The surface that this nanobody covers on its target, a putative pre-16S rRNA nuclease from Fibrobacterota, has two neighbouring parts. One is a loop and strand with exposed hydrophobic side chains. The other is a mostly helical patch where nonpolar and charged residues sit side by side. All structures and binding effects described here were computed, not measured.

The target sequence: MKYLCIDFGERRVGLAVGDSELRFAFPRETIDRQIQDLWSRLAEIVTNEKIDSFVVGMPFHPDGRKDGKNIVVEAFIEELKEHFPEKSIFTQDESYSSVQALQQTSYMSRKKKKDKGIVDRAAAAIILQNWLDGNI

The starting nanobody: EVQLVESGGGLVQPGGSLTLSCAASGSTFSKLSMAWYRQAPGKKRELVAGINPNGIIRYMDSVKGRFTISRDNAKNSVYLQMNSLRAEDTAVYYCAAFDLTPDGLSTYWGQGTLVTVSS

Here is the predicted structure of the unmutated complex.
């Protein structure tokens, strides 16, 4: 089973891919919605990499409170269902994936740090790895 | 194309330690995800530990706390420090590299190095 993990943002969307047999998450790419169409690019990735299911990161609030990020992600999930009605969509509760990605990338070279999307796709890989660990 | 060469396998007593090394060539090492897999006789190949270019590390549960994966981008190498070895750790250990390009994921395997844990 192949999974595409989406760390959704209104400007930048971080992507990771994972395989249930390899049980390892790979940072894939970051889509900048100001430069390219999100849905066209997602369709290409799903087709080319034969994605079976999606995993979408959802911010976790211990008290059950929802904020603007939760509402935006929920709306994105509904759009995702419309574009890929045959694919399963899972959520992974997370609140610290970007902080963890920053910490885990702190030792990278200056050249790699200039890639503004590297933290976004690193966060997606953390989300997907946590999901694989808990569900596969 | 990526080429991987493992070393460091051998015979060790239970409770002992070994360090496995894997040298990579043929691509920009710092962009590769690296992992160690193992295969015991009659079993499926299984992930032991992995490390992404962004520093994310994953261990299988049975080795957590005993094994440590690390990478040295200057030497194009990944390492597996194995401590508190047990008989069930006996296997051929394979280095794997994963190169994710716009065309998809390419997977490369080393030849394997045998680790035997025996009295």
């Amino acid at each position: 089973m192949k999974y595409l993990c989406i760390d959704f943002g209104e400007r930048r969307v971080g992507l990771a891919v994972g395989d249930s047999e390899l049980r390892f998450a790979f940072p894939r790419e970051t889509i900048d919605r100001q430069i390219q169409d999100l849905w066209s690019r997602l369709a290409e990735i799903v087709t080319n990499e034969k994605i079976d299911s999606f995993v979408v990161g959802m911010p976790f609030h211990p008290d059950g409170r929802k904020d603007g990020k939760n509402i935006v992600v929920e709306a994105f999930i509904e759009e995702l269902k419309e574009h890929f009605p045959e694919k399963s969509i899972f959520t992974q509760d997370e609140s610290y994936s970007s902080v963890q990605a920053l910490q885990q990338t702190s030792y990278m070279s200056r050249k790699k740090k200039k890639d503004k999307g590297i933290v976004d796709r690193a966060a997606a890989a953390i989300i997907l790895q946590n999901w694989l660990d808990g569900n596969i | 194309e990526v080429q991987l060469v493992e070393s460091g396998g051998g015979l060790v007593q239970p409770g002992g330690s070994l360090t496995l090394s894997c040298a990579a060539s043929g691509s920009t090492f710092s962009k590769l995800s690296m992992a160690w897999y193992r295969q015991a006789p009659g079993k499926k190949r299984e992930l032991v530990a992995g490390i992404n270019p962004n520093g994310i590390i994953r261990y299988m549960d049975s080795v957590k706390g005993r094994f440590t994966i690390s990478r040295d981008n200057a030497k194009n190498s990944v390492y597996l420090q194995m401590n508190s070895l047990r008989a069930e750790d006996t296997a051929v250990y394979y280095c794997a590299a994963f190169d994710l390009t716009p065309d998809g994921l390419s997977t490369y395997w080393g030849q394997g190095t045998l680790v035997t844990v025996s009295s």

Residues are numbered sequentially along each chain, not by an antibody scheme. At the start, the binder's CDR3 lay over the loop and strand, with its Phe98 against target Leu22, Phe24 and Phe26, helped by binder Ser33, Tyr37 and Leu47. CDR2 reached toward the helices, where binder Ile56 met target Gln104 and Ile126, and binder Arg58 formed a salt bridge with target Asp133. Each mutant was made from, and compared with, the best design up to that point, called the parent.

Gly50→Tyr + Leu100→Tyr, in CDR2 and CDR3, gave far lower predicted affinity. Binder Gly50 had only grazed target Phe24, while Leu100 had rested on target Val17 and Arg28. The mutant could not be placed reliably on the target. A tyrosine may not fit where glycine had been, but the effects of the two changes could not be separated.

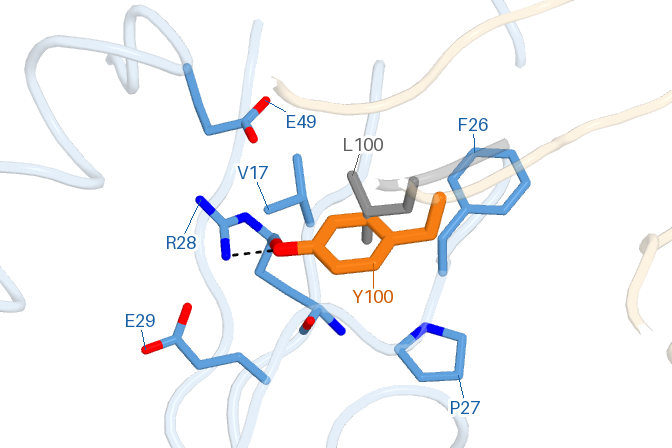
Leu100→Tyr, with the old side chain in gray, the new one in orange, and target residues including Val17, Phe26 and Arg28 in blue. In every panel, a dashed line is a polar contact in that particular model; a bond that most other predictions lack is treated as absent in the text.

Asn54→Tyr, in CDR2, made predicted affinity far higher, and this mutant became the parent. The asparagine had brushed several target residues without settling against any. The tyrosine packed against target Pro27, Met108, Ile118 and Arg121, hydrogen-bonded to Arg121 and made a backbone hydrogen bond with target Tyr107. Its ring probably filled a largely nonpolar pocket that asparagine was too small to occupy, while still offering a polar group.

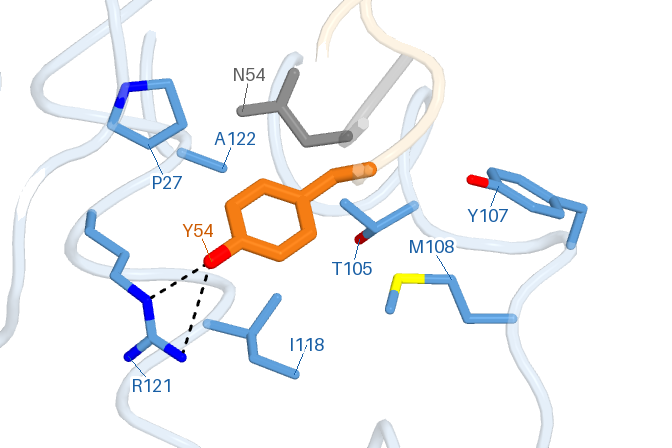
Asn54→Tyr among target Pro27, Tyr107, Met108, Ile118 and Arg121.

With Gly50→Thr, predicted affinity was lower. Threonine pressed on target Phe24 more fully than glycine had, but other CDR2 contacts shifted: binder Asn52 lost target Pro27, and binder Ile56 traded target Ala122 for Thr105. A side chain here may nudge the loop out of its preferred position, costing more than the local contact returns.

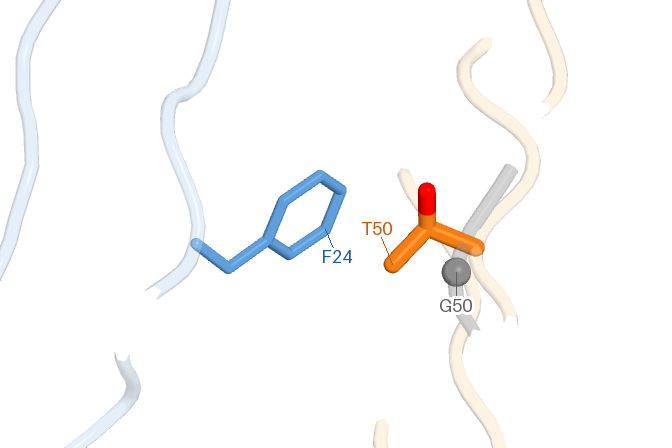
Gly50→Thr beside target Phe24.

Tyr54→Lys lowered predicted affinity sharply. The ring that had lain against target Pro27, Met108 and Ile118 was gone, and no trustworthy model of the complex emerged. A positive charge plausibly sits poorly in a nonpolar pocket bordered by target Arg121.

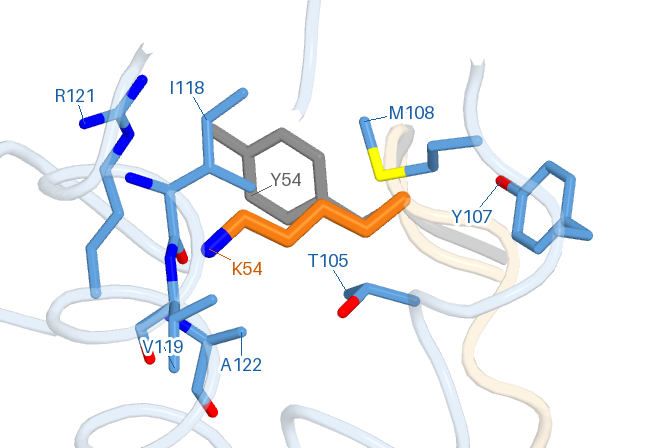
Tyr54→Lys laid onto the parent's pose, with target Tyr107, Met108, Ile118 and Arg121.

Predicted affinity for Tyr54→Trp + Thr107→Val was lower than the parent's. Tryptophan kept target Pro27, Met108 and Ile118 and reached Lys112, but lost the hydrogen bonds to target Arg121 and Tyr107, and binder Asn52 came off Pro27. In CDR3, the binder's new Val107 leaned on target Leu22, which threonine had hardly reached. The missing hydrogen bonds are a plausible cause, though neither change was tried alone.

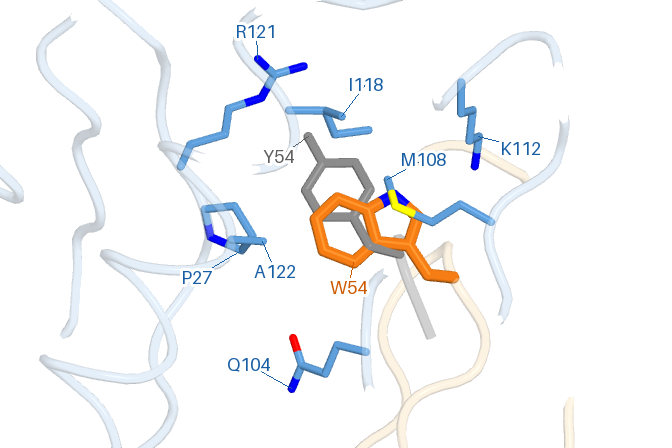
Tyr54→Trp with target Pro27, Met108, Lys112, Ile118 and Arg121.

Ile56→Thr, in CDR2, reduced predicted affinity. In this parent, the isoleucine lay against target Gln104 and Ala122, both in helices. Threonine stayed on Gln104 and added a hydrogen bond to it, but no longer reached Ala122. The new bond apparently did not make up for that loss.

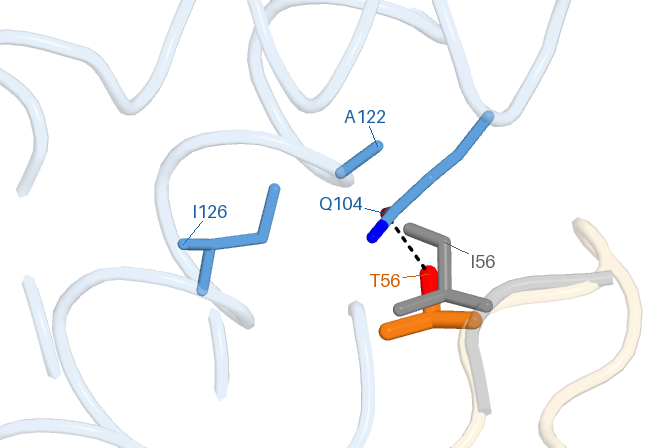
Ile56→Thr near target Gln104, Ala122 and Ile126.

The Tyr54→Arg mutant had far lower predicted affinity. As with lysine, its position on the target was too uncertain for contacts to be read. Arginine is long and has a flat end, but it would replace the tyrosine's packing and hydrogen bond at target Arg121 with a like charge, which is probably unfavorable.

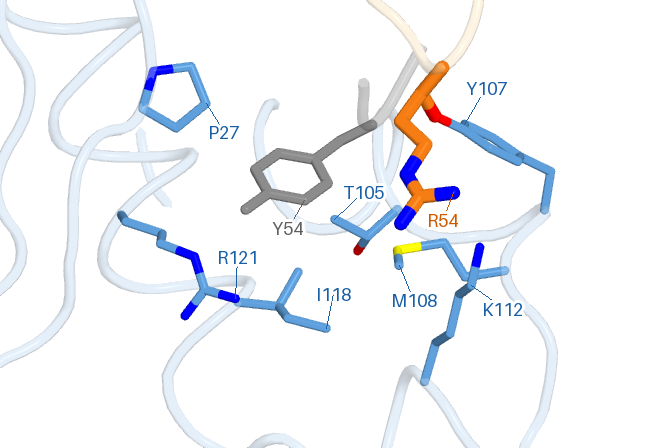
Tyr54→Arg with target Pro27, Met108, Lys112, Ile118 and Arg121.

Arg58→Lys, in CDR2, raised predicted affinity and was carried forward alongside Tyr54. Both side chains lay along target Phe24 and Gln129 and formed a salt bridge with target Asp133, so the contacts do not explain the gain. Even a swap that preserves charge and partners can matter in a prediction.

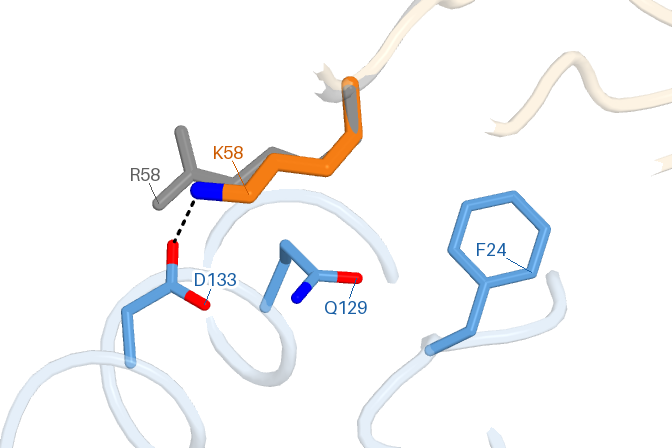
Arg58→Lys with target Phe24, Gln129 and Asp133.

For Leu100→His + Pro102→Lys, both in CDR3, predicted affinity came out lower. Histidine kept leucine's contacts with target Val17 and Arg28 and added Phe26. Lysine made a backbone hydrogen bond with target Asn48, which proline had only skimmed. Nearby, binder Leu105 gained a backbone hydrogen bond with target Glu49, while binder Phe98 lost target Phe24. Partly burying a polar histidine may have outweighed the added contacts, but this pair alone could not show that.

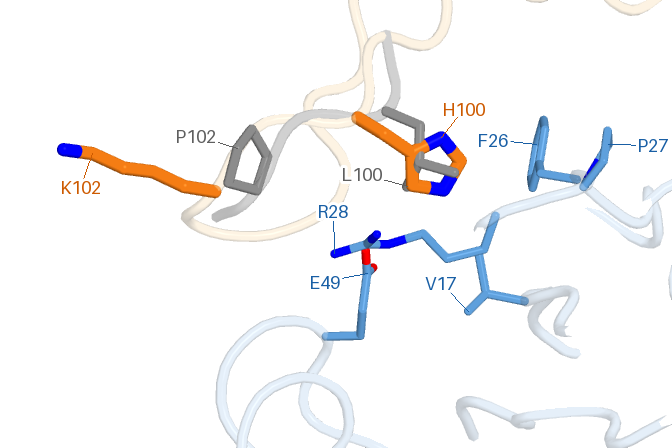
Leu100→His + Pro102→Lys with target Val17, Phe26, Pro27, Arg28 and Glu49.

Ile56→Asn left predicted affinity lower than the parent's. Like threonine, asparagine touched and hydrogen-bonded to target Gln104 while giving up Ala122. A polar group must shed water to form such a bond, which may be why it brought no net benefit.

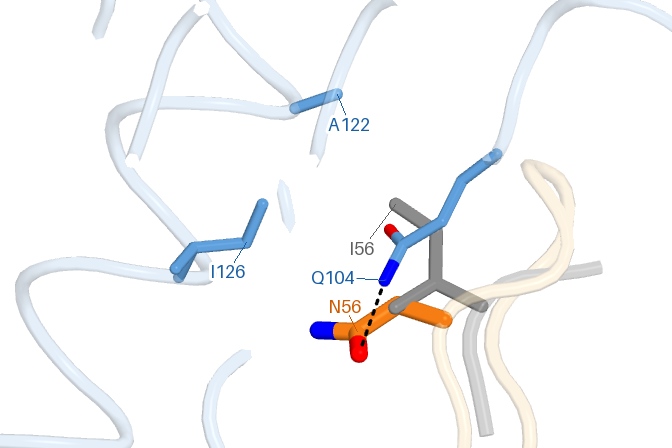
Ile56→Asn near target Gln104, Ala122 and Ile126.

With Tyr54→Asp, predicted affinity fell steeply. Aspartate formed a salt bridge with target Arg121, but the packing against target Pro27, Met108 and Ile118 disappeared, as did the backbone hydrogen bond with Tyr107. Charges of both signs had now fared badly here, suggesting that filling the pocket mattered more than pairing with its arginine.

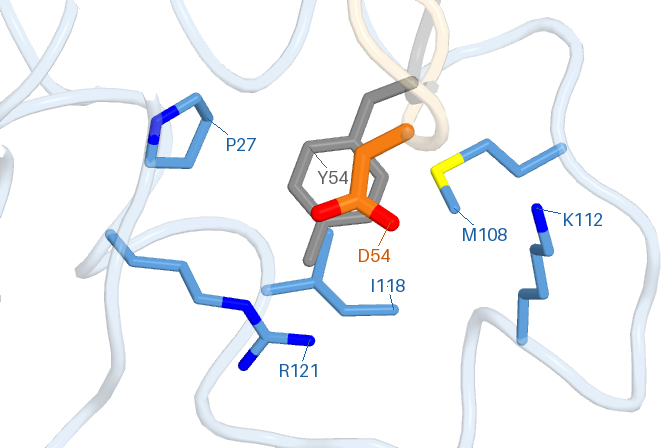
Tyr54→Asp with target Pro27, Met108, Ile118 and Arg121.

Pro53→Val + Phe98→Tyr left predicted affinity about the same, and the parent was kept. In CDR2, proline had made no lasting contact, and valine came only lightly against target Pro27 and Tyr107. In CDR3, tyrosine held target Leu22 and Phe26 as phenylalanine had, but let go of Phe24. Keeping an aromatic ring there may have preserved the packing that mattered most.

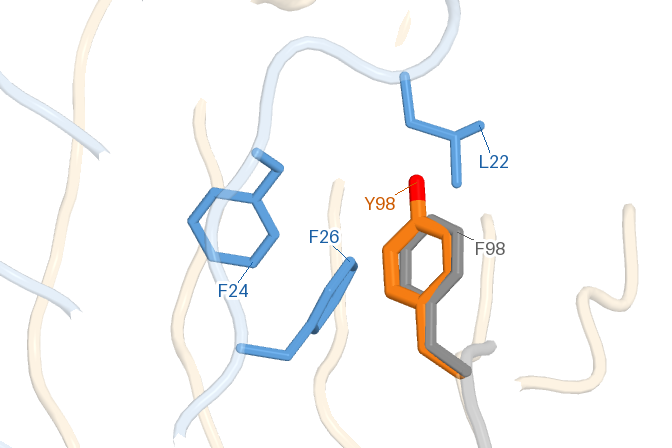
Phe98→Tyr with target Leu22, Phe24 and Phe26.

Leu100→Phe + Thr107→Gln gave higher predicted affinity, and both CDR3 changes passed into the new parent. Phenylalanine kept target Val17 and Arg28 and extended to Phe26, Pro27 and Glu49. Glutamine settled against target Leu22, where threonine had made only glancing contact. As in the histidine mutant, binder Leu105 gained a backbone hydrogen bond with Glu49 and binder Phe98 lost target Phe24, so those shifts alone cannot account for the gain. A broad nonpolar ring likely suits this strand surface, although the glutamine may have contributed too.

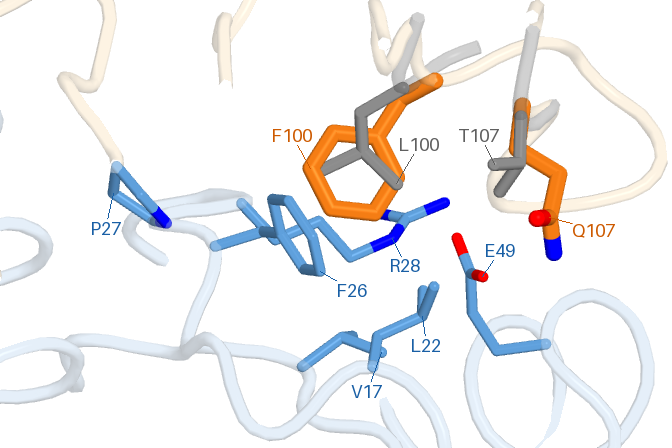
Leu100→Phe + Thr107→Gln with target Val17, Leu22, Phe26, Pro27, Arg28 and Glu49.

Predicted affinity was essentially unchanged by Pro53→Ile + Gln107→Pro, so neither change was kept. Isoleucine firmed up a faint contact with target Pro27, while the binder's new Pro107 lost target Leu22, and binder Tyr54 stopped packing against target Arg121. The gain and losses may have cancelled, or each may have been small.

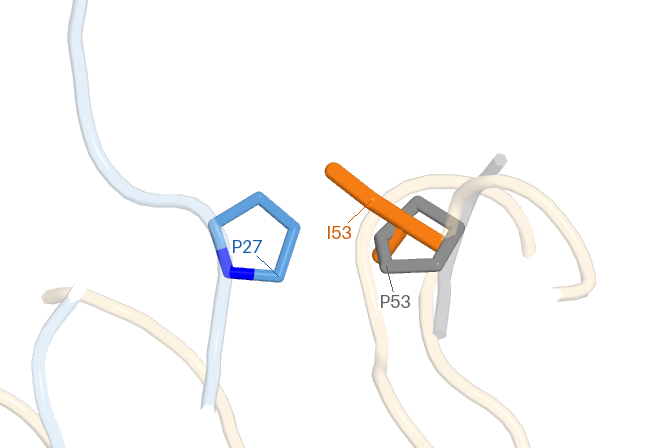
Pro53→Ile beside target Pro27.

Tyr54→Met + Leu105→Arg resulted in far lower predicted affinity. Methionine retained the tyrosine's packing partners and backbone hydrogen bond and added target Ala122, but lacked the hydrogen bond to Arg121. In CDR3, arginine gave up leucine's contact with target Phe26 and its backbone bond with Glu49. It formed a salt bridge with target Asp19, yet also sat near the positive target Lys2. Binder Thr101 gained a backbone hydrogen bond with target Arg28. Either change could have been responsible, through the missing tyrosine or through lost packing and charge repulsion in CDR3.

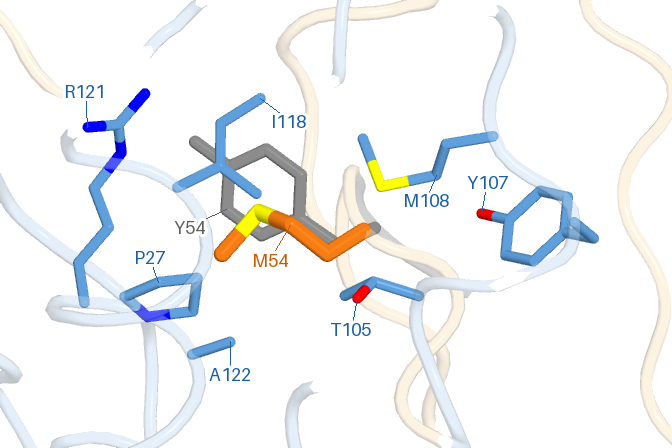
Tyr54→Met with target Pro27, Met108, Ile118, Arg121 and Ala122.

Pro102→Lys on its own made no appreciable difference to predicted affinity and was not retained. Proline and lysine both merely grazed target Asn48, as expected at the edge of an interface. This points toward histidine as the liability in Leu100→His + Pro102→Lys, although that mutant had a different parent.

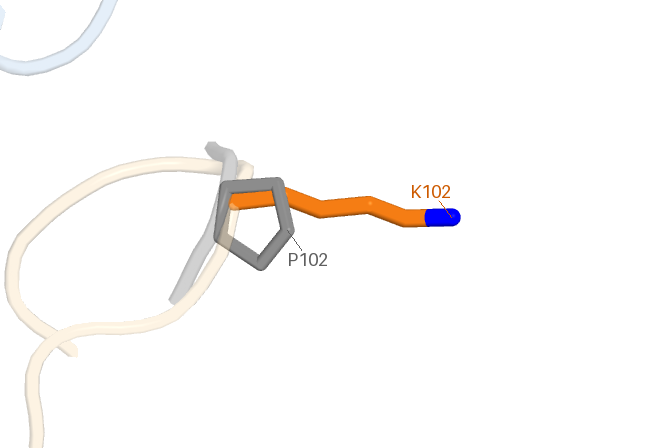
Pro102→Lys, with no target residue close enough to be drawn.

With Pro53→Ile alone, predicted affinity stayed about level, and the parent remained. Isoleucine again packed against target Pro27, where proline had lightly touched Pro27 and Tyr107. With no second change to mask it, this extra contact appeared to be worth little.

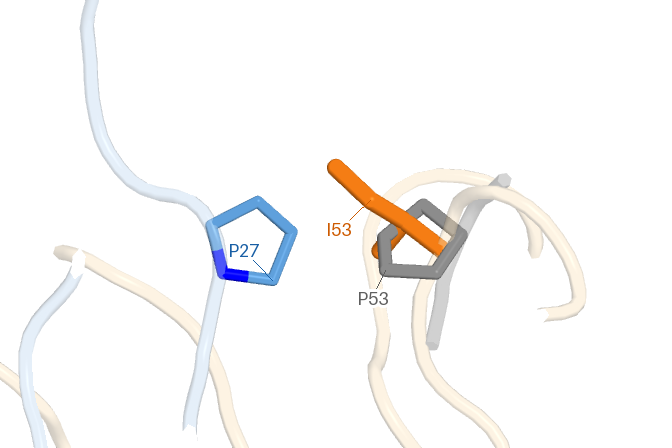
Pro53→Ile next to target Pro27.

Ile56→Ser had about the same predicted affinity as the parent and was not carried forward. Isoleucine had rested on target Gln104, Ala122 and Ile126, whereas serine scarcely reached Gln104 and Ile126. The contacts do not explain why serine was tolerated when threonine and asparagine were not. Those were tried in earlier parents, so context may matter, but a nonpolar side chain was evidently not essential here.

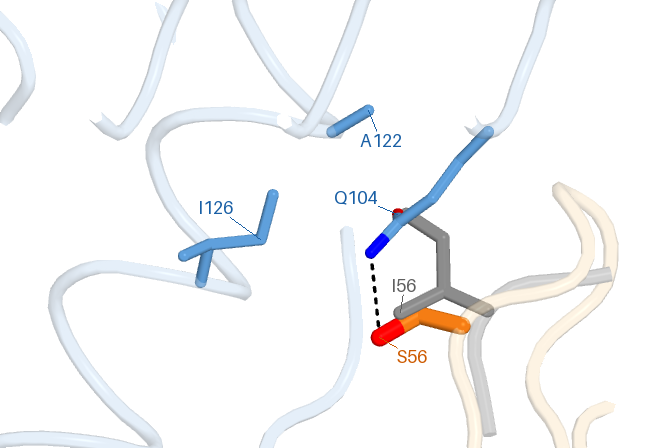
Ile56→Ser near target Gln104, Ala122 and Ile126.

The best design overall carried Asn54→Tyr + Arg58→Lys + Leu100→Phe + Thr107→Gln. Its predicted affinity was far higher than the starting nanobody's, and its interface was modelled with confidence.

Its sequence: EVQLVESGGGLVQPGGSLTLSCAASGSTFSKLSMAWYRQAPGKKRELVAGINPYGIIKYMDSVKGRFTISRDNAKNSVYLQMNSLRAEDTAVYYCAAFDFTPDGLSQYWGQGTLVTVSS

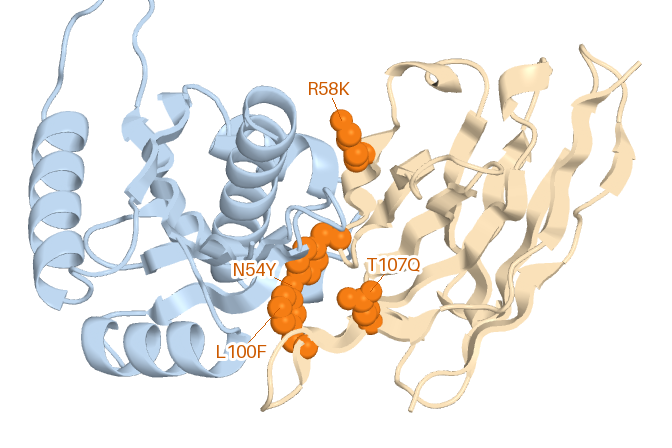
The whole final complex, with the target in pale blue, the binder in pale orange and the side chains that differ from the start as orange spheres.

Against this target, the predictions most clearly favor tyrosine at binder position 54, where an uncharged ring can lie among target Pro27, Met108 and Ile118 and hydrogen-bond to Arg121. At binder position 58, they prefer lysine to arginine opposite target Asp133. Over the target's Val17, Leu22 and Phe26, they favor a mostly nonpolar CDR3 face: an aromatic ring at 98, leucine at 105, and phenylalanine at 100 together with glutamine at 107. The evidence for those CDR3 positions comes only from paired changes. Binder Ser33, Tyr37, Leu47 and Trp109 complete the cover of that loop and strand, but were never varied.

The predictions weigh against a charge of either sign at binder position 54, against added bulk in place of Gly50, and against threonine or asparagine at 56, while positions 53 and 102 look tolerant. An extra hydrogen bond or salt bridge was not enough where it came at the expense of packing. The favored binder covers the target's nonpolar patches and makes its polar contacts without giving up that fit.